# Nanobody mutations against ribosomal processing cysteine protease Prp

The target is ribosomal processing cysteine protease Prp from Eubacteriales; the sequence shown may be one domain of it.

Target: MIQAIFFKNNENIIGFEIKNHGRDIVCSAVSILSLNTVNSLEAFTDAKYSVDYDTNGGFLKCIINKNSLCEKAILLLSSLELGLKGIEIEYPKDISLKYKEV

Starting nanobody, numbered sequentially from its first residue: QVQLQESGGGLVQAGGSLRLSCAASGSILYFFIMGWYRQAPGKQRELVAHSILGGETKYADSVKGRFTISRDNAKNTVYLQMNSLKPEDTAVYYCNAAEFRIGGPLDSYWGQGTQVTVSS

The two are predicted to dock like this:
């Protein structure tokens, strides 16, 4: 089961962590959404962020530096949450969303 | 499929510079982690530099401040600028493209390698 954790600060999503395995179709959907979110942060915002990943796959973490938080970055992360929530509804045995205040 | 071809290796004096190129054929490198690795005779292949998602780069400690990885997405090419070269940088340099994927092993593609020789 894929675990997706959204990190919140003062009601804003400021980052995410995705780990573990699910069915290939769910892994592919989660990978495209999460990777496009990181690439969109780079392409469309001035936010500073860190990215950590396992070179063997199955782990991706992205956190916005709080002093560079902006509306565009919050929107992109909220868009990711919307997409992953839709996947969780359709594939509840393959992905679980969790939230953590930081 | 991604095919990689390195170029730009050669013989250089210590303190000199070289720029390696890795041309990719096939798909756009948008979702790949691009990296440079090297292998000296009798040693294991080691990471030199990654270009990771979102533009953040990672370097081996032995090359920090001297080597720079960069990408030209329009040309499907990754570069390694090597400055202040030392004899211990002598190795075959390999380009690597790893397709990042949640929940599965990475598909990885390697180039053939290019020799870099740094003479004192």
């Amino acid at each position: 089961m894929i675990q997706a954790i959204f990190f919140k600060n003062n009601e804003n999503i400021i980052g995410f962590e995705i780990k573990n395995h699910g069915r290939d179709i769910v892994c592919s959907a989660v990978s495209i959404l999460s990777l496009n979110t990181v690439n969109s942060l780079e392409a469309f915002t001035d936010a500073k962020y860190s990215v950590d990943y396992d070179t063997n796959g199955g782990f991706l973490k992205c956190i916005i530096n709080k002093n560079s938080l902006c509306e565009k970055a919050i929107l992109l992360l909220s868009s990711l949450e919307l997409g992953l929530k839709g996947i969780e509804i359709e594939y509840p045995k393959d992905i679980s969303l969790k939230y953590k205040e930081v | 499929q991604v095919q990689l071809q390195e170029s730009g290796g050669g013989l250089v004096q210590a303190g000199g510079s070289l720029r390696l190129s890795c041309a990719a054929s096939g798909s756009i490198l948008y979702f790949f982690i691009m990296g440079w690795y090297r292998q000296a005779p009798g040693k294991q292949r080691e990471l030199v530099a990654h270009s990771i998602l979102g533009g953040e780069t990672k370097y081996a400690d032995s090359v920090k401040g001297r080597f720079t990885i960069s990408r030209d997405n329009a040309k499907n090419t990754v570069y390694l600028q090597m400055n202040s070269l030392k004899p211990e940088d002598t190795a075959v340099y390999y380009c690597n493209a790893a397709e990042f994927r949640i929940g599965g092993p990475l598909d990885s593609y390697w180039g053939q390698g290019t020799q870099v020789t740094v003479s004192s």

Every structure here is computed, and so is every verdict on binding, which rests on how the predicted interface scores; nothing was measured.

## F31L/G54K

F31 sits in CDR1 and G54 in CDR2. The template has no trustworthy placement on the target, so neither residue has contacts to compare. One mutation trims an aromatic ring to a smaller greasy chain; the other adds a positive charge where there was no side chain.

Note: F31L/G54K is expected to leave the complex with the target about unchanged, so the template stays. The candidate has no reliable pose either, and the contacts can't say whether the two mutations are neutral or offset each other.

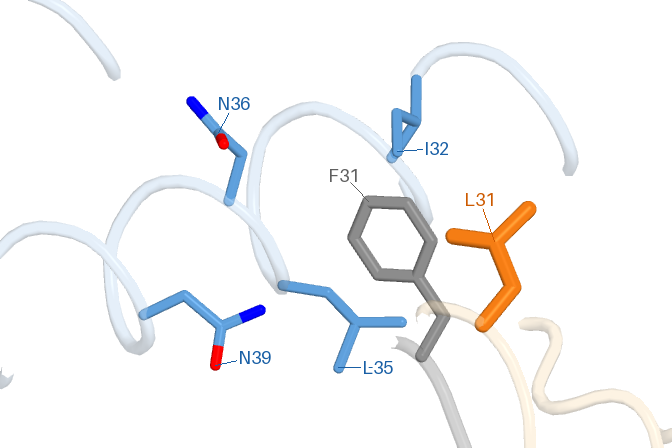
Close-up of F31L, old side chain in gray, new one in orange, with target residues I32, L35, N36 and N39 in blue. These views use one predicted model apiece and draw its polar contacts as dashes; some don't hold up in repeat predictions, and the text doesn't count them.

## G54H/G103L

G54 in CDR2 is swapped again, this time for histidine, while G103 in CDR3 gains a leucine side chain. The template's contacts remain unknown.

Here G54H/G103L lowers predicted binding, and the template is kept. No dependable pose emerges. Glycine is the smallest and most flexible residue, so filling two glycine positions may cost the loops some freedom, but the pair can't be separated.

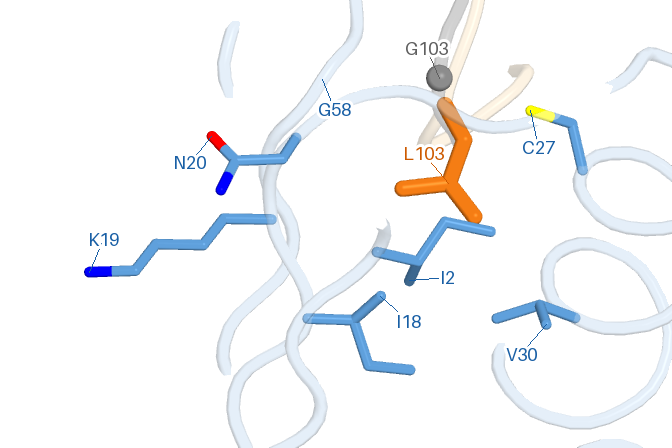
Close-up of G103L with target residues I2, I18, K19, N20, C27, V30 and G58.

## I33V/A98G

Both mutations shave off carbon: I33 in CDR1 loses one methylene, and A98, at the start of CDR3, loses its methyl group. Neither has a known contact in the template.

Our model suggests that I33V/A98G hinders recognition of the target, so it isn't carried forward. The pose is still unreliable. A glycine at 98 could loosen the base of CDR3, though that is only an inference.

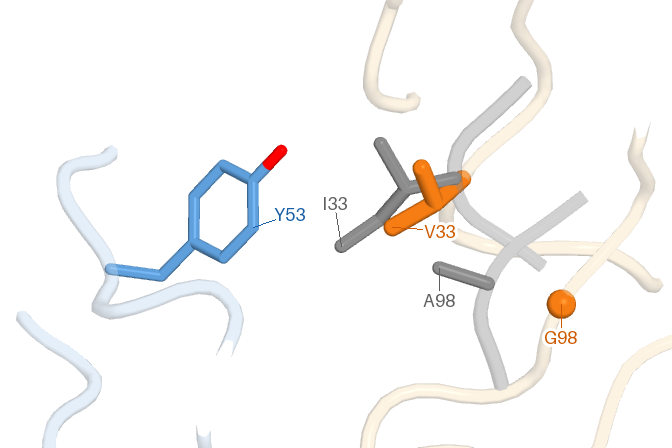
Close-up of I33V and A98G with target residue Y53.

## Y30Q/I33Y/L53W

This candidate changes two CDR1 positions and one in CDR2. Y30 loses its ring for a polar amide, I33 gains a ring, and L53 becomes the much bulkier tryptophan. The template still offers no contacts to compare.

Seemingly, the Y30Q/I33Y/L53W variant's predicted affinity for the target is lower than the template's, and the template stands. With three changes at once and no settled pose, the blame can't be assigned.

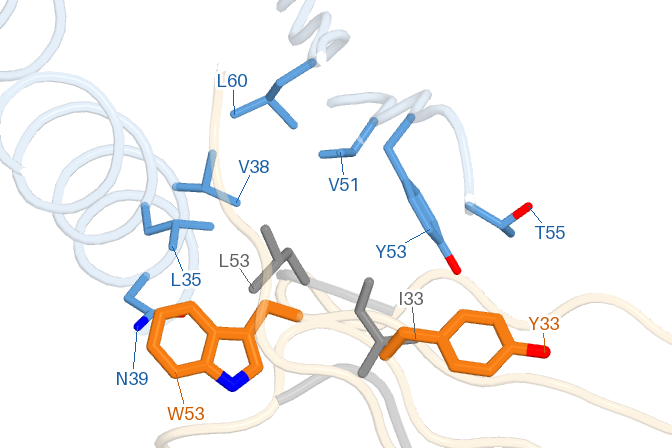
Close-up of L53W and I33Y with target residues L35, V38, N39, V51, Y53, T55 and L60.

## I33V/I52E

I33V returns, now paired with I52E in CDR2, which replaces a greasy side chain with a negatively charged one.

I33V/I52E vs. the template: predicted to be about equivalent, so the template is unchanged. This time contacts are modelled: V33 rests against the target's Y53, and E52 hydrogen-bonds to the same tyrosine. Y53 offers both a ring and a hydroxyl, which may be why it can accommodate a greasy neighbor and a polar one together.

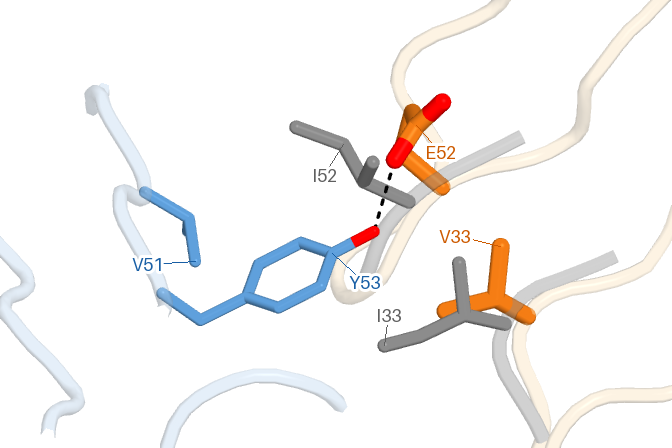
Close-up of I33V and I52E with target residues V51 and Y53.

## F100L/L106S

Both positions are in CDR3. F100 goes from aromatic to aliphatic, and L106 from greasy to small and polar. Their contacts in the template are unresolved.

Note: F100L/L106S is expected to make little difference to the complex with the target, and the template remains. The candidate lacks a credible pose too, so this result says little about either position.

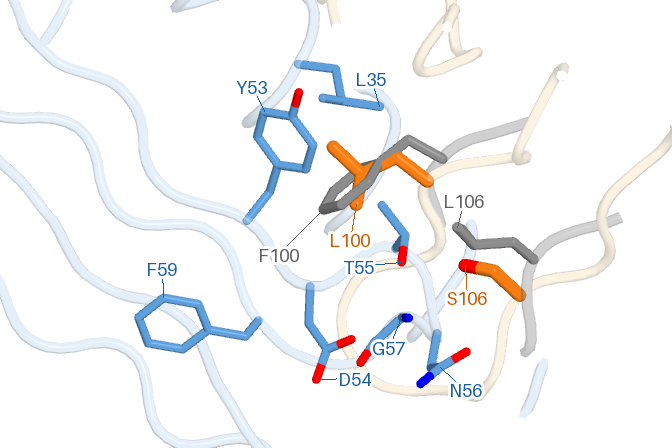
Close-up of F100L and L106S with target residues L35, Y53, D54, T55, N56, G57 and F59.

## L29R/I102L

L29 in CDR1 becomes a positively charged arginine, and I102 in CDR3 becomes leucine, its isomer. What the old residues touched is unknown.

Here L29R/I102L raises predicted binding and becomes the new template. L102 now nestles against the target's I18, V30, G58 and F59, while its backbone hydrogen-bonds to H21, S31 and G58. R29 has no lasting contact. A greasy side chain plausibly suits that pocket, but isoleucine is greasy too, so the contacts don't show why leucine would be better, or how much R29 contributes.

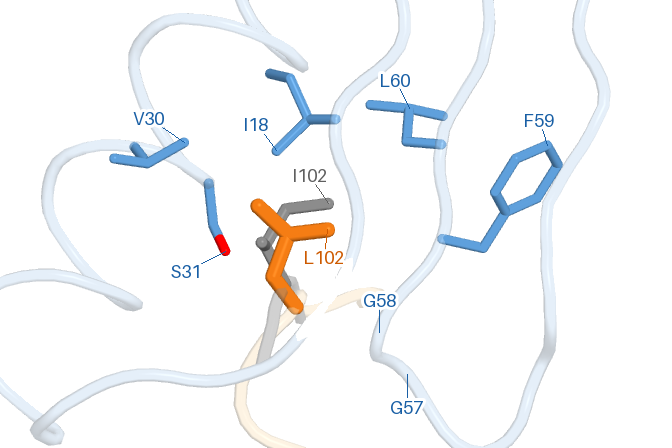
Close-up of I102L with target residues I18, V30, S31, G57, G58, F59 and L60.

## R101F

R101, next to L102 in CDR3, hydrogen-bonds to the target's S28. The mutation trades its charge for an aromatic ring.

Our model suggests that R101F enhances recognition of the target, and it is carried forward. F101 lies against C27 and S28. Elsewhere, Y30 gains contact with E42 and A43, and F32 with L35, while F31 leaves I32 and L35 and K58 loses its salt bridge to the target's D52. The likely gain is greasy contact with C27 in place of one polar bond.

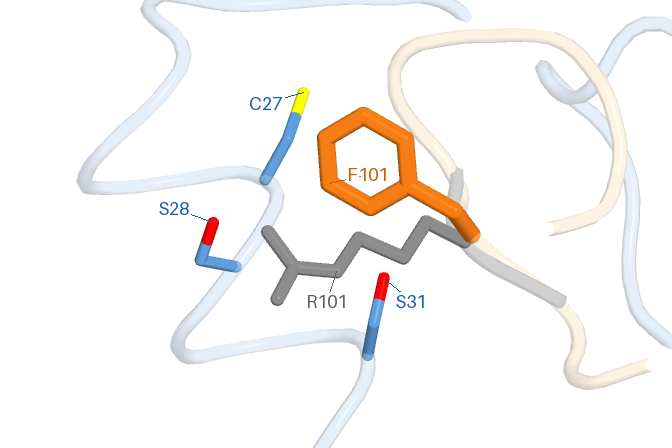
Close-up of R101F with target residues C27, S28 and S31.

## R29L

This single mutation restores the starting residue at position 29. In the template, R29 only grazes the target's N39.

Seemingly, the R29L variant's predicted affinity for the target is far lower than the template's, so R29 stays. L29 makes no lasting contact. F31, I33 and H50 pick up I32, T55 and Y53 respectively, but Y30 loses E42 and A43, and F32 loses L35. Arginine's charge appears to matter here, although its own contacts are too slight to explain so large a drop.

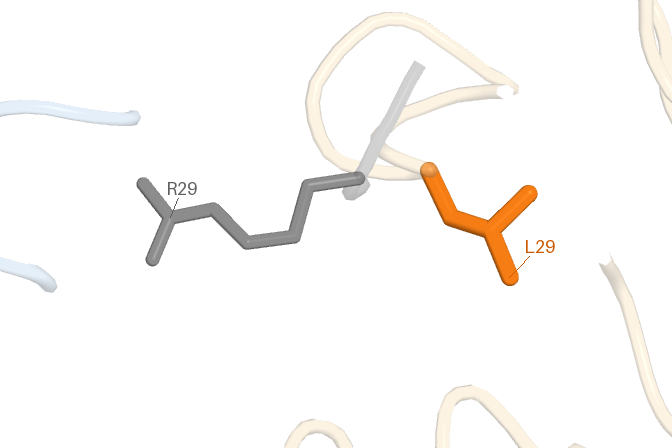
Close-up of R29L, with the old binder laid onto the new pose; no target residue is close enough to be drawn.

## F100R/L102Q/G103T

All three mutations fall in CDR3. F100 is packed among the target's L35, Y53, G57, F59 and L60. L102 fills a space lined by I2, I18, C27, V30 and G58, with backbone hydrogen bonds to H21, S31 and G58. G103 just skims H21 and C27.

F100R/L102Q/G103T vs. the template: predicted to be far weaker, and not kept. The pose is no longer reliable. Putting a charge and a polar amide among mostly greasy neighbors is the probable problem, though the three mutations aren't tested apart.

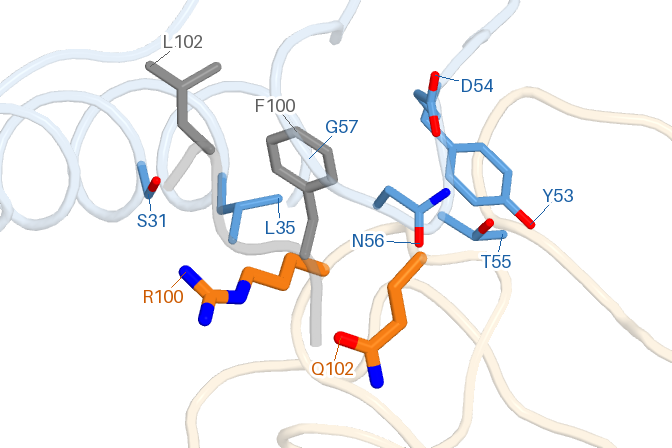
Close-up of L102Q and F100R, with the variant laid onto the earlier design's pose, and target residues S31, L35, Y53, D54, T55, N56 and G57.

## Y30H/I33L/L106V

In CDR1, Y30 touches N39, E42 and A43 and hydrogen-bonds to N39 through its backbone, while I33 leans on Y53. In CDR3, L106 touches Y53 and T55 and shares a backbone-to-backbone hydrogen bond with T55.

Note: Y30H/I33L/L106V is expected to weaken the complex with the target severely, so the template holds. H30 and L33 keep the old contacts, but V106 loses its own, and G104 loses a backbone bond to G57. Smaller gains appear at I52, N73 and F101. The lost CDR3 contacts may contribute, but they don't clearly account for the size of the drop.

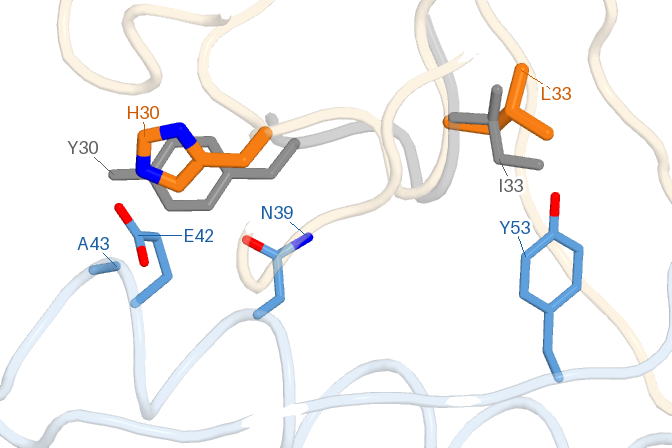
Close-up of Y30H and I33L with target residues N39, E42, A43 and Y53.

## L53A/G103T

L53 in CDR2 covers the target's V38, N39 and E42. Alanine removes most of that side chain. G103T appears again, at a glycine that merely skims H21 and C27.

Here L53A/G103T lowers predicted binding by a wide margin, and the template is retained. No solid pose remains. Losing leucine's greasy surface over V38 is a reasonable suspect, but G103T could share the blame.

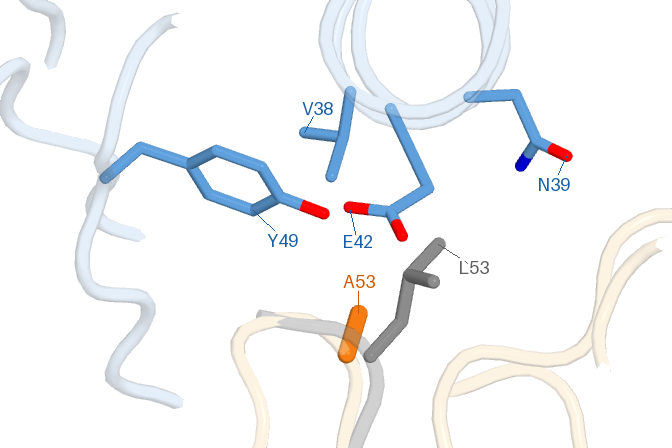
Close-up of L53A, with the variant laid onto the earlier design's pose, and target residues V38, N39, E42 and Y49.

## F32L/K58E/L106A

F32 in CDR1 packs against the target's L35, V51, Y53 and L60. K58 in CDR2 has no lasting contact, and this mutation reverses its charge. L106 in CDR3 touches Y53 and T55 and bonds to T55 backbone to backbone.

Our model suggests that F32L/K58E/L106A enhances recognition of the target, and all three mutations join the template. Yet L32 keeps only Y53, E58 touches nothing lastingly, and A106 just grazes T55. N73 gains E42 and P105 gains N56, while G104 loses its bond to G57. The contacts don't explain the improvement, and no single mutation can claim it.

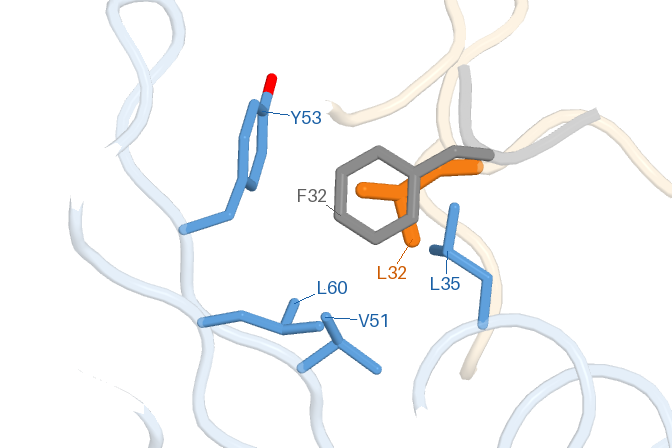
Close-up of F32L with target residues L35, V51, Y53 and L60.

## R29E/P105R

R29 now rests on the target's I32, and P105 in CDR3 rests on N56. The first mutation flips a charge; the second replaces a compact, rigid residue with a long charged one.

Seemingly, the R29E/P105R variant's predicted affinity for the target is far lower than the template's, which stays in place. E29 only brushes N39, and R105 finds no lasting partner. A negative charge at 29 may be unwelcome with the target's acidic E42 under neighboring Y30, but P105R may also do harm.

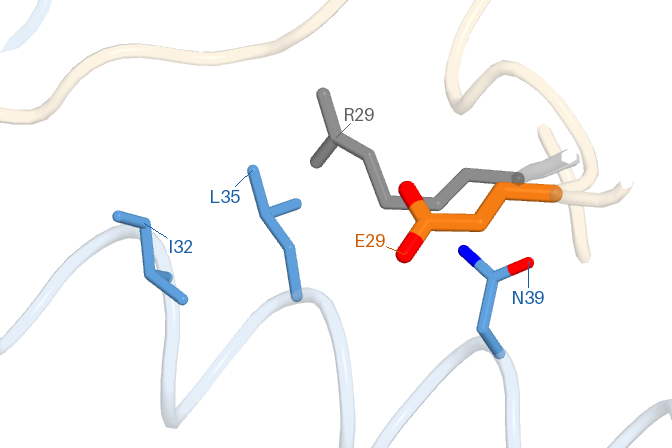
Close-up of R29E with target residues I32, L35 and N39.

## Y30R/L53D

Y30 contacts N39, E42 and A43, with a backbone hydrogen bond to N39. L53 covers V38 and E42. Both become charged, with opposite signs.

Y30R/L53D vs. the template: predicted to be far weaker, so neither mutation is kept. The pose is no longer dependable. Aspartate would bring a negative charge toward E42 and give up greasy contact with V38, a likely liability, though Y30R isn't tested separately.

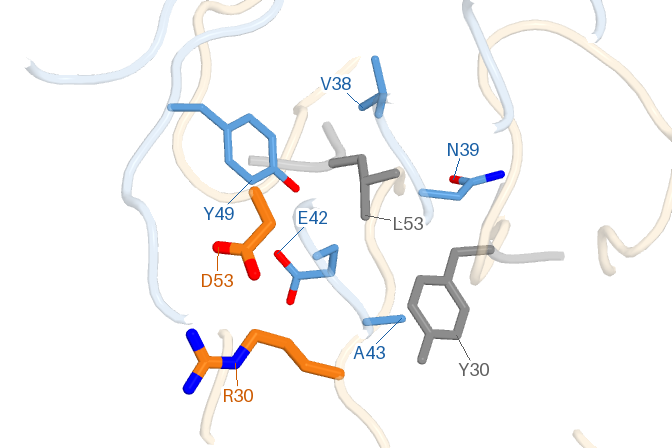
Close-up of L53D and Y30R with target residues V38, N39, E42, A43 and Y49.

## L32Y

L32 in CDR1 packs against the target's Y53. This lone mutation brings back an aromatic ring, now with a hydroxyl.

Note: L32Y is expected to weaken the complex with the target greatly, and the template keeps L32. No convincing pose survives. Phenylalanine was accommodated here in an earlier template, so the added polar hydroxyl, rather than the ring itself, may be the trouble.

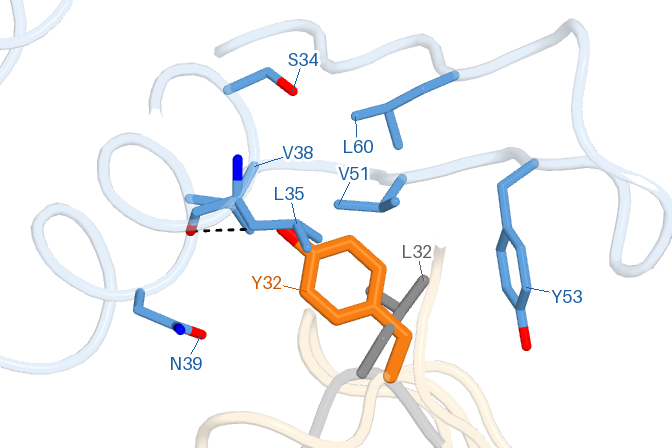
Close-up of L32Y with target residues S34, L35, V38, N39, V51, Y53 and L60.

## The best design

The best design overall is the F32L/K58E/L106A candidate, which also carries L29R, I102L and R101F. It is predicted to bind far better than the starting nanobody, through an interface modelled with moderate confidence.

Final nanobody: QVQLQESGGGLVQAGGSLRLSCAASGSIRYFLIMGWYRQAPGKQRELVAHSILGGETEYADSVKGRFTISRDNAKNTVYLQMNSLKPEDTAVYYCNAAEFFLGGPADSYWGQGTQVTVSS

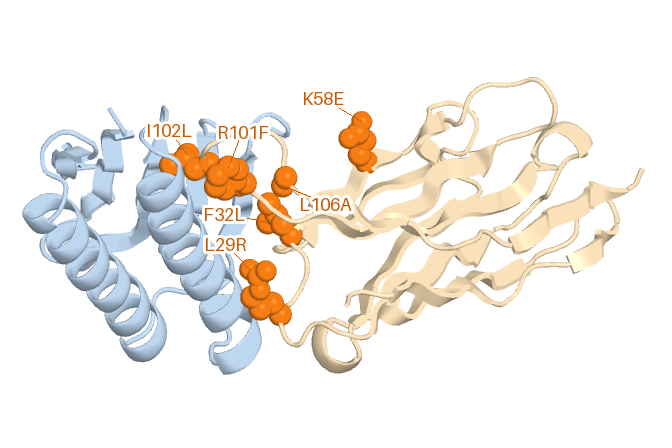
The whole final complex, target in pale blue and binder in pale orange, with side chains that differ from the start as orange spheres.

## What this target wants from a binder

The predictions favor a greasy CDR3 core: F100 against L35, Y53, F59 and L60, and L102 against I2, I18 and V30. Polar replacements there fail badly, though only as a group. Beside them, phenylalanine at 101 beats arginine in a direct test.

In CDR1, arginine at 29 clearly beats leucine, and glutamate also fares badly, in company with P105R. Position 32 favors leucine over tyrosine. Position 33 stays greasy, facing Y53, and Y30 is best left alone, although its replacements were never isolated.

In CDR2, L53 suits the patch around V38 and E42; alanine and aspartate both accompany large losses. Avoid adding negative charge near E42, and be wary of filling G103. Finally, don't just count contacts: the best design makes fewer at positions 32 and 106 than its predecessor.